Researcher: The target is a phosphopantetheine-binding protein from Pseudomonas, or possibly one domain of it.

Target sequence: MNTEITKRVFAIVRNHLPADSFATAFDSDTELQTLGLDSLAVAGVIVSLEETFGLRFPSQRITRQTFESVRTICAAIEDLVVAASAASQP

Starting minibinder, 70 residues: NSSHFKFFNLIPDEELIKLYRKFKPKAGEDKKEEEELREELKKVIKKYGDFSEKEIDEIVDEFKKYIKKN

The predicted pose of the binder on its target:
């Protein structure tokens, strides 16, 4: 569950990082701003996540805290997936 | 590294996301779509600074390149 979301989020985030961040150690807890993920790249990550997971980030979740790390991004996605599943139950 | 990319840090994240969402599906379409993007982004640029037309063109070009690539 978390592993599949985490793998996809890592791939999307890596796609938006500067090439020179490649040599830097990078895990779920790494602060993405220190890797060079700027505001335009965050916007790109958000749109890619929405496309990948078939969801839309509400304005309240578009905050620095949400996109601080892969871990915080994954937590937000899990919450949105759970909320969408609950809404669609008959 | 260094560049006009720092301008995008001045835009509220929500506003930048709305522009990205709107124009990413249109990236690589005709000149009408490019002009619409330029006008919308120019309005946002002017809200957050006093930029020359040349600076505005550079910022628009960087945004356009980024959304087409990604």

Where is the binding site?

Modeller: It centres on a largely hydrophobic target helix bearing Leu40, Ala43, Ile46 and Val47, with Ile62 on a nearby loop. The target's His16, Asp38, Ser39, Glu50, Glu51 and Ser59 form a polar rim. Binder helix 2 covers the middle, while helices 1 and 4 meet target Leu40. All structures and outcomes here are computed, not measured.

Researcher: Each trial mutates the best design so far. What does N9D do?

Modeller: It is predicted to be neutral and is not kept. In binder helix 1, Asp9 hydrogen-bonds to the side chain and backbone of target Ser39, just as the similarly shaped asparagine does. Binder Phe5 loses contact with target Leu40.

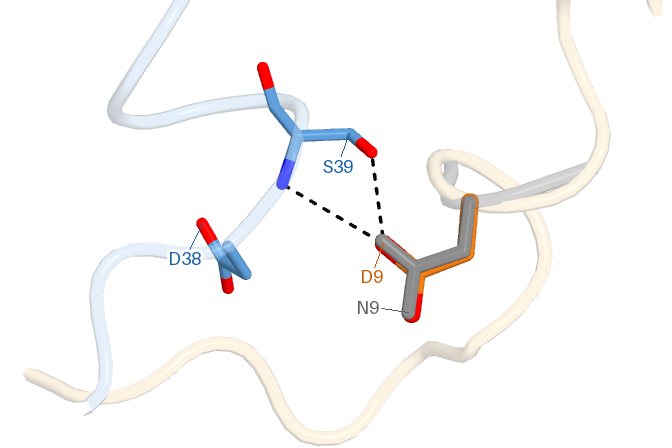
N9D near target Asp38 and Ser39, with the old side chain gray, the new one orange and target residues blue. Dashes in these pictures mark polar contacts in a single prediction; the text goes by what most predictions agree on, which may be fewer bonds.

Researcher: And Y20F/R21Q, in helix 2?

Modeller: Computed binding goes down sharply, with no reliable bound arrangement. Originally, binder Tyr20 lies across target Leu40, Ala43, Gly44 and Val47, while binder Arg21 forms a salt bridge with target Glu50 and a hydrogen bond to the target's Phe57 backbone. Losing the hydroxyl, the charge or both could be responsible.

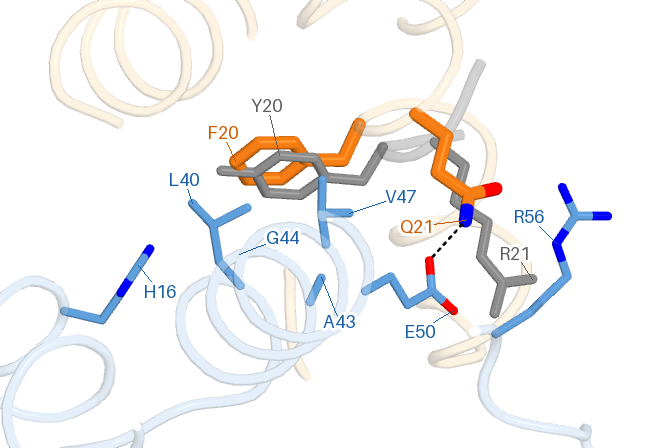
Y20F/R21Q near target Leu40, Ala43, Val47, Glu50 and Arg56.

Researcher: What about K24H/F63W?

Modeller: The pair is predicted to weaken binding greatly, and the binder cannot be placed with confidence. Mostly uncharged histidine would hardly replace binder Lys24's salt bridge to target Glu51, and tryptophan may be bulky where binder Phe63, in helix 4, meets target Leu40. Their effects cannot be separated.

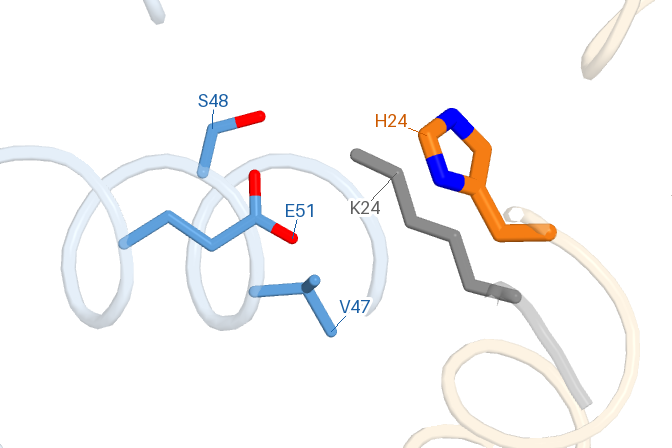
K24H near target Val47, Ser48 and Glu51.

Researcher: How does D13L/I17V fare?

Modeller: It is predicted to improve binding, and both helix 2 mutations carry forward. Binder Asp13 only grazes the target, whereas Leu13 nestles against target Val42, Ile46, Ile62 and Thr63. Binder Val17 retains isoleucine's contacts with target Ala43, Ile46 and Ile62. Replacing a charge with hydrocarbon beside this nonpolar patch plausibly helps, though neither mutation is tested alone.

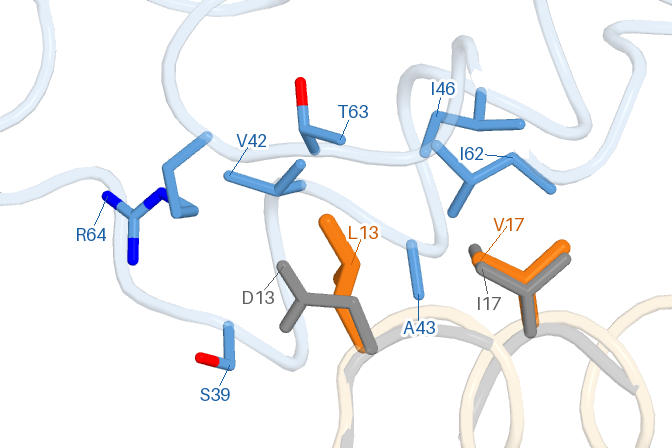
D13L/I17V near target Val42, Ala43, Ile46, Ile62 and Thr63.

Researcher: What happens with L13S/E14L?

Modeller: Computed binding goes down. Binder Ser13 hydrogen-bonds to target Ser39 but abandons most of leucine's hydrophobic patch, and binder Asn9 loses its bonds to that serine. Binder Leu14 still touches target Ser59 and Ile62 but lacks glutamate's hydrogen bond to Ser59. The new polar contacts apparently fail to repay these losses.

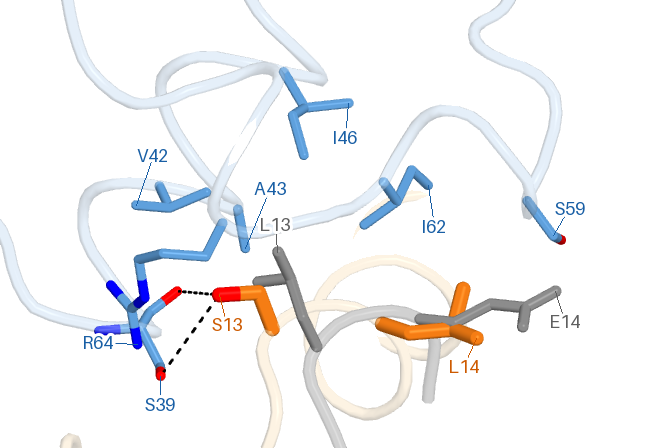
L13S/E14L near target Ser39, Val42, Ser59 and Ile62.

Researcher: And F5Y/E14L?

Modeller: Predicted binding is about unchanged, so neither is kept. Binder Tyr5 touches target Asp38, as phenylalanine does, but no longer Leu40. The hydrogen bond to target Ser59 disappears again, suggesting that it is dispensable and that L13S is the likelier cause of the previous decline.

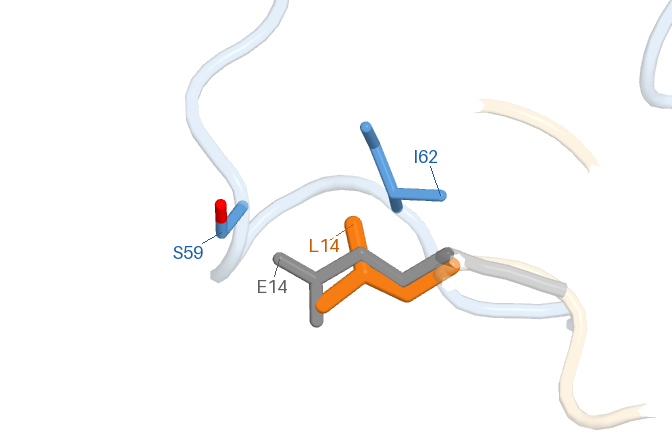
E14L near target Ser59 and Ile62.

Researcher: What does F5R/D61E do?

Modeller: It is predicted to strengthen binding and becomes the best design so far. In helix 1, binder Arg5 turns a simple contact with target Asp38 into a salt bridge, while its long side chain still reaches target Leu40. Binder position 61 has no lasting target contact either way, so the charge pairing is the likelier explanation, although it is not isolated.

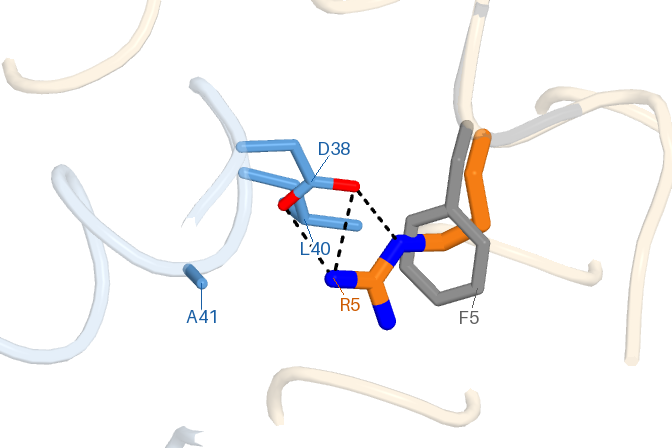
F5R near target Asp38, Leu40 and Ala41.

Researcher: How about E14T/K24I?

Modeller: This is predicted to impair binding. Binder Thr14 touches target Ile62 but loses Ser59, and binder Ile24 trades the salt bridge with target Glu51 for contact with Val47. Binder Tyr20 also leaves target Leu40. Any of these changes could contribute.

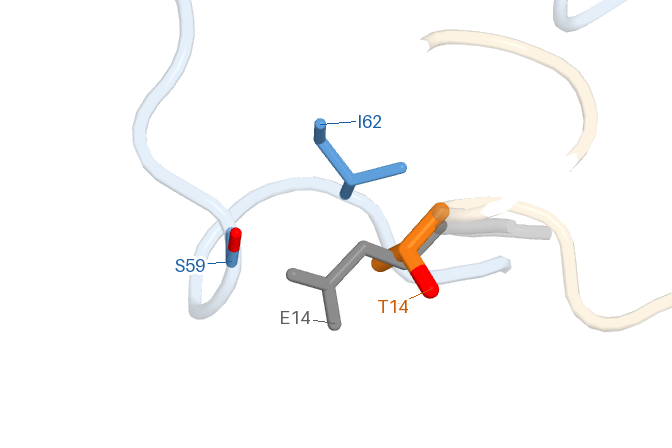
E14T near target Ser59 and Ile62.

Researcher: And V17T/F63W?

Modeller: The pair is predicted to be deleterious. Binder Thr17 loses valine's contact with target Ala43 and brings a hydroxyl beside the target's nonpolar Ile46 and Ile62, probably a poor match. Binder Trp63 still meets target Leu40, but binder Arg5 no longer does, so either mutation may matter.

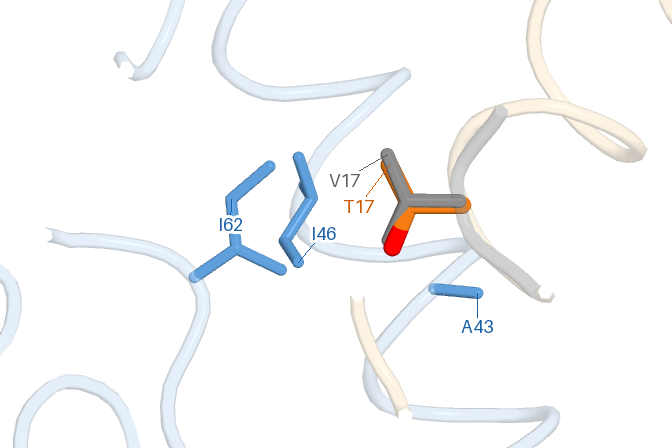
V17T near target Ala43, Ile46 and Ile62.

Researcher: What comes of L13I/N70Q?

Modeller: Computed binding goes down. Binder Ile13 gains target Ser39, Ala43 and Arg64 while losing Thr63, and the binder's terminal Gln70 adds a hydrogen bond to target His16. However, binder Leu16 leaves target Ala43, and binder Tyr20 leaves target Leu40. The new contacts may come at the expense of the fit along helix 2.

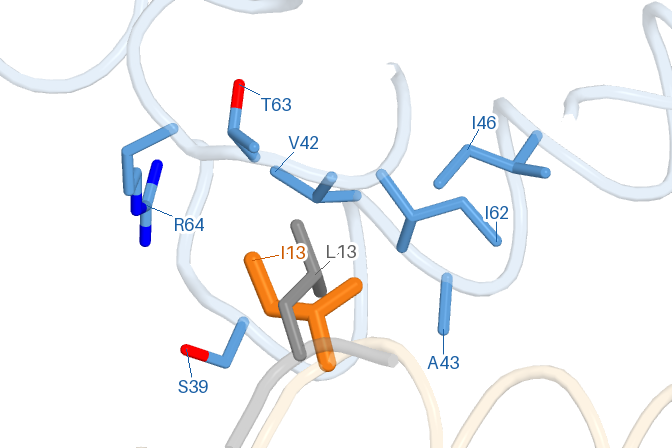
L13I near target Ser39, Val42, Ala43, Ile62, Thr63 and Arg64.

Researcher: What about L16V/K24D?

Modeller: It is predicted to be neutral and is not adopted. In helix 2, binder Val16 touches target Leu40 instead of Ser39 and Ala43. Binder Asp24 rests against target Val47, without the bridge to Glu51. A new salt bridge between binder Glu29 and target Arg56 may compensate.

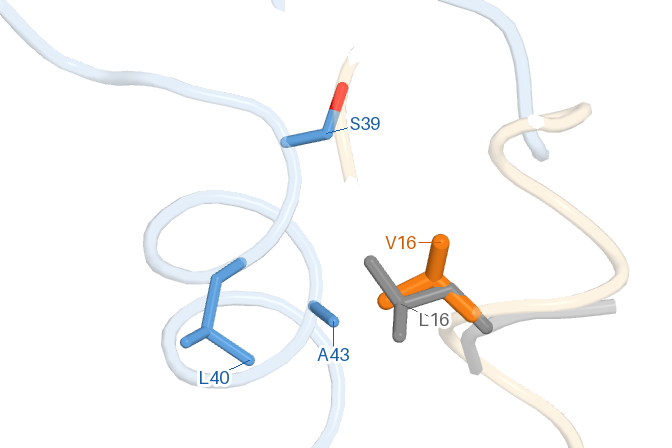
L16V near target Ser39, Leu40 and Ala43.

Researcher: And K64V, in helix 4?

Modeller: Computed binding goes up, and the mutation is kept. Neither lysine nor valine here touches the target consistently. Binder Leu13 gains contact with target Ser39, so an indirect effect is possible, but the contacts do not really explain the gain.

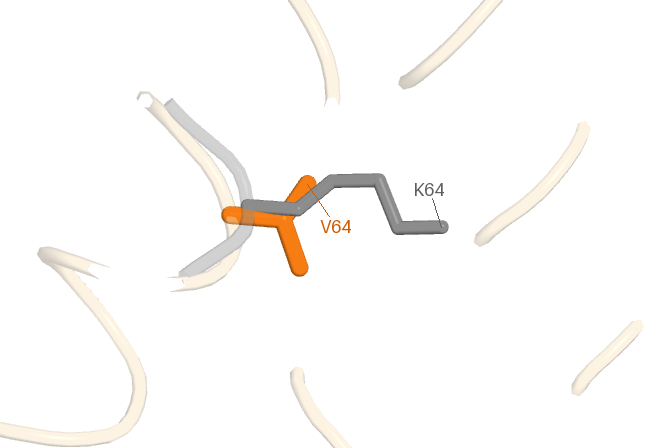
K64V, with no target residue close enough to draw.

Researcher: What does K69G do?

Modeller: Computed binding holds level, so binder Lys69 stays. This helix 4 position makes no stable target contact with either residue.

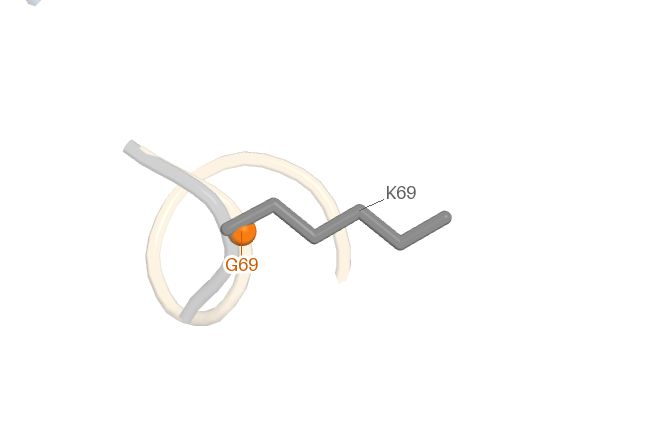
K69G, with no target residue within drawing range.

Researcher: And L10N?

Modeller: That is also predicted to be neutral and is not kept. Neither leucine nor asparagine at this helix 1 position steadily engages the target, which may explain the tolerance.

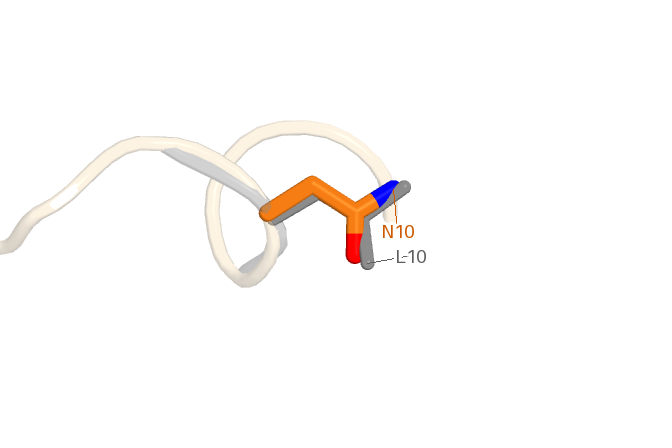
L10N, with no target residue near enough to show.

Researcher: How does K24R fare?

Modeller: Predicted binding barely moves, and the best design so far stands. Binder Arg24 preserves lysine's salt bridge to target Glu51 and adds contact with target Val47, without evident benefit.

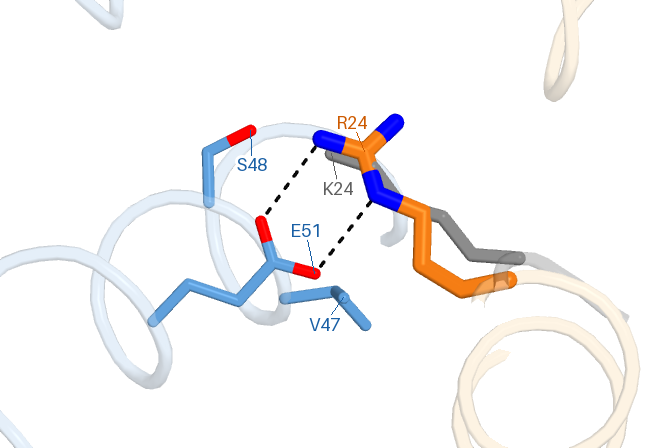
K24R near target Val47, Ser48 and Glu51.

Researcher: What happens with L16E/R21K?

Modeller: It is predicted to impair binding severely. Binder Glu16 gains hydrogen bonds to target Ser39 and the Leu40 backbone, but binder Asn9 loses its own to that serine, and burying a carboxylate in leucine's place is probably costly. Binder Lys21 keeps the bridge to target Glu50 but lacks arginine's bond to the target's Phe57 backbone. Either mutation could dominate.

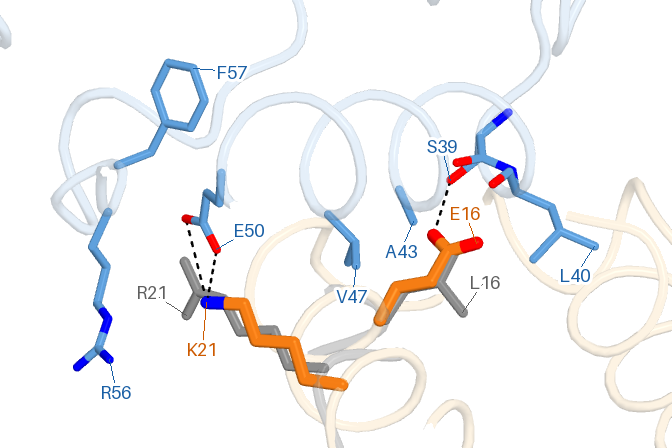
L16E/R21K near target Ser39, Leu40, Glu50, Arg56 and Phe57.

Researcher: And F63Y/N70V?

Modeller: Computed binding goes down steeply. Binder positions 63 and 70 still touch target Leu40 and His16, respectively, but binder Leu16 loses target Ala43 and binder Tyr20 loses target Leu40. The added hydroxyl might disturb packing, though the contacts do not account for so large a drop.

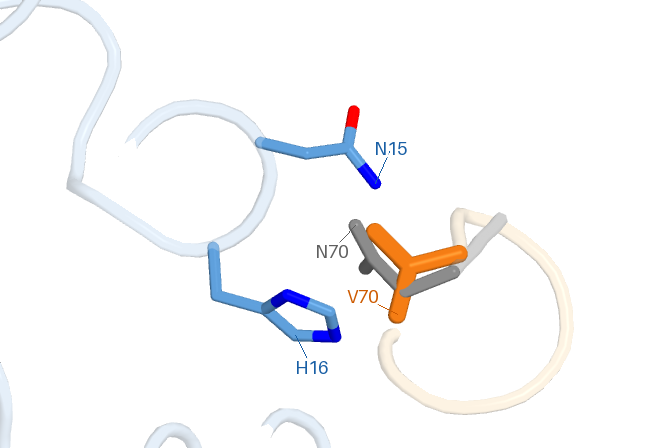
N70V near target Asn15 and His16.

Researcher: What about K24R/P25K?

Modeller: The pair is predicted to be beneficial, and both carry forward. Binder Arg24 again contacts target Val47 and Glu51, while binder position 25 has no steady contact before or after. Since K24R alone is neutral, P25K appears to make the difference, alone or together with arginine. Proline lacks a backbone amide hydrogen, so replacing it may stabilise helix 2.

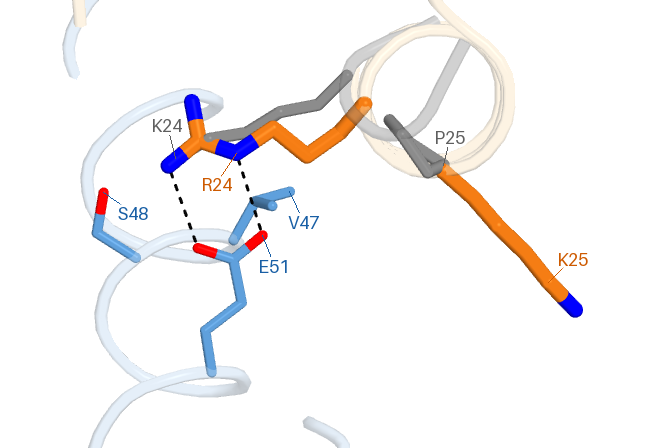
K24R/P25K near target Val47, Ser48 and Glu51.

Researcher: And R5Y/E14K?

Modeller: This is predicted to weaken binding. Binder Tyr5 only brushes target Asp38, giving up the salt bridge and the contact with target Leu40. Binder Lys14 touches target Ser59 and Ile62 without glutamate's hydrogen bond. The result fits a useful role for binder Arg5, although the charge reversal at position 14 may contribute.

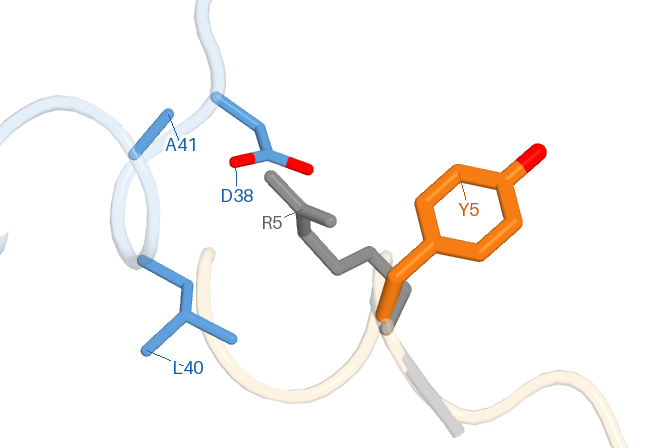
R5Y near target Asp38, Leu40 and Ala41.

Researcher: Which design is best overall?

Modeller: The one carrying F5R/D13L/I17V/K24R/P25K/D61E/K64V. Its computed binding is far better than the starting design's, and its interface is predicted with confidence.

Final sequence: NSSHRKFFNLIPLEELVKLYRKFRKKAGEDKKEEEELREELKKVIKKYGDFSEKEIDEIVEEFVKYIKKN

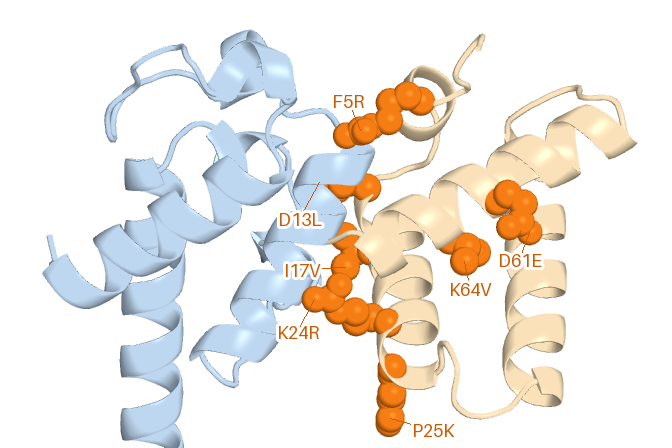
The final complex, with the target pale blue, the binder pale orange and side chains that differ from the start as orange spheres.

Researcher: So what does this target want from a binder?

Modeller: The predictions favor a hydrophobic face on binder helix 2: Leu13 against target Val42, Ile62 and Thr63, aliphatic residues at binder positions 16 and 17, and binder Tyr20 over target Ala43, Gly44 and Val47. The binder's aromatic Phe8, Phe63 and Tyr66 surround target Leu40, with binder Tyr66 and Asn70 meeting target His16.

Around that core, they favor complementary polar groups: binder Arg5 for target Asp38, asparagine or aspartate at binder position 9 for target Ser39, and binder Arg21 for target Glu50 and the Phe57 backbone. Lysine or arginine at binder position 24 suits target Glu51, though that bridge seems replaceable. Away from the interface, they favor binder Val64 and, alongside Arg24, lysine over proline at position 25.

Designs with polar residues at binder positions 13, 16 or 17, larger rings at 63, or replacements for Arg21 all have weaker predicted binding. Those choices look best avoided, bearing in mind that the evidence for each comes from paired mutations.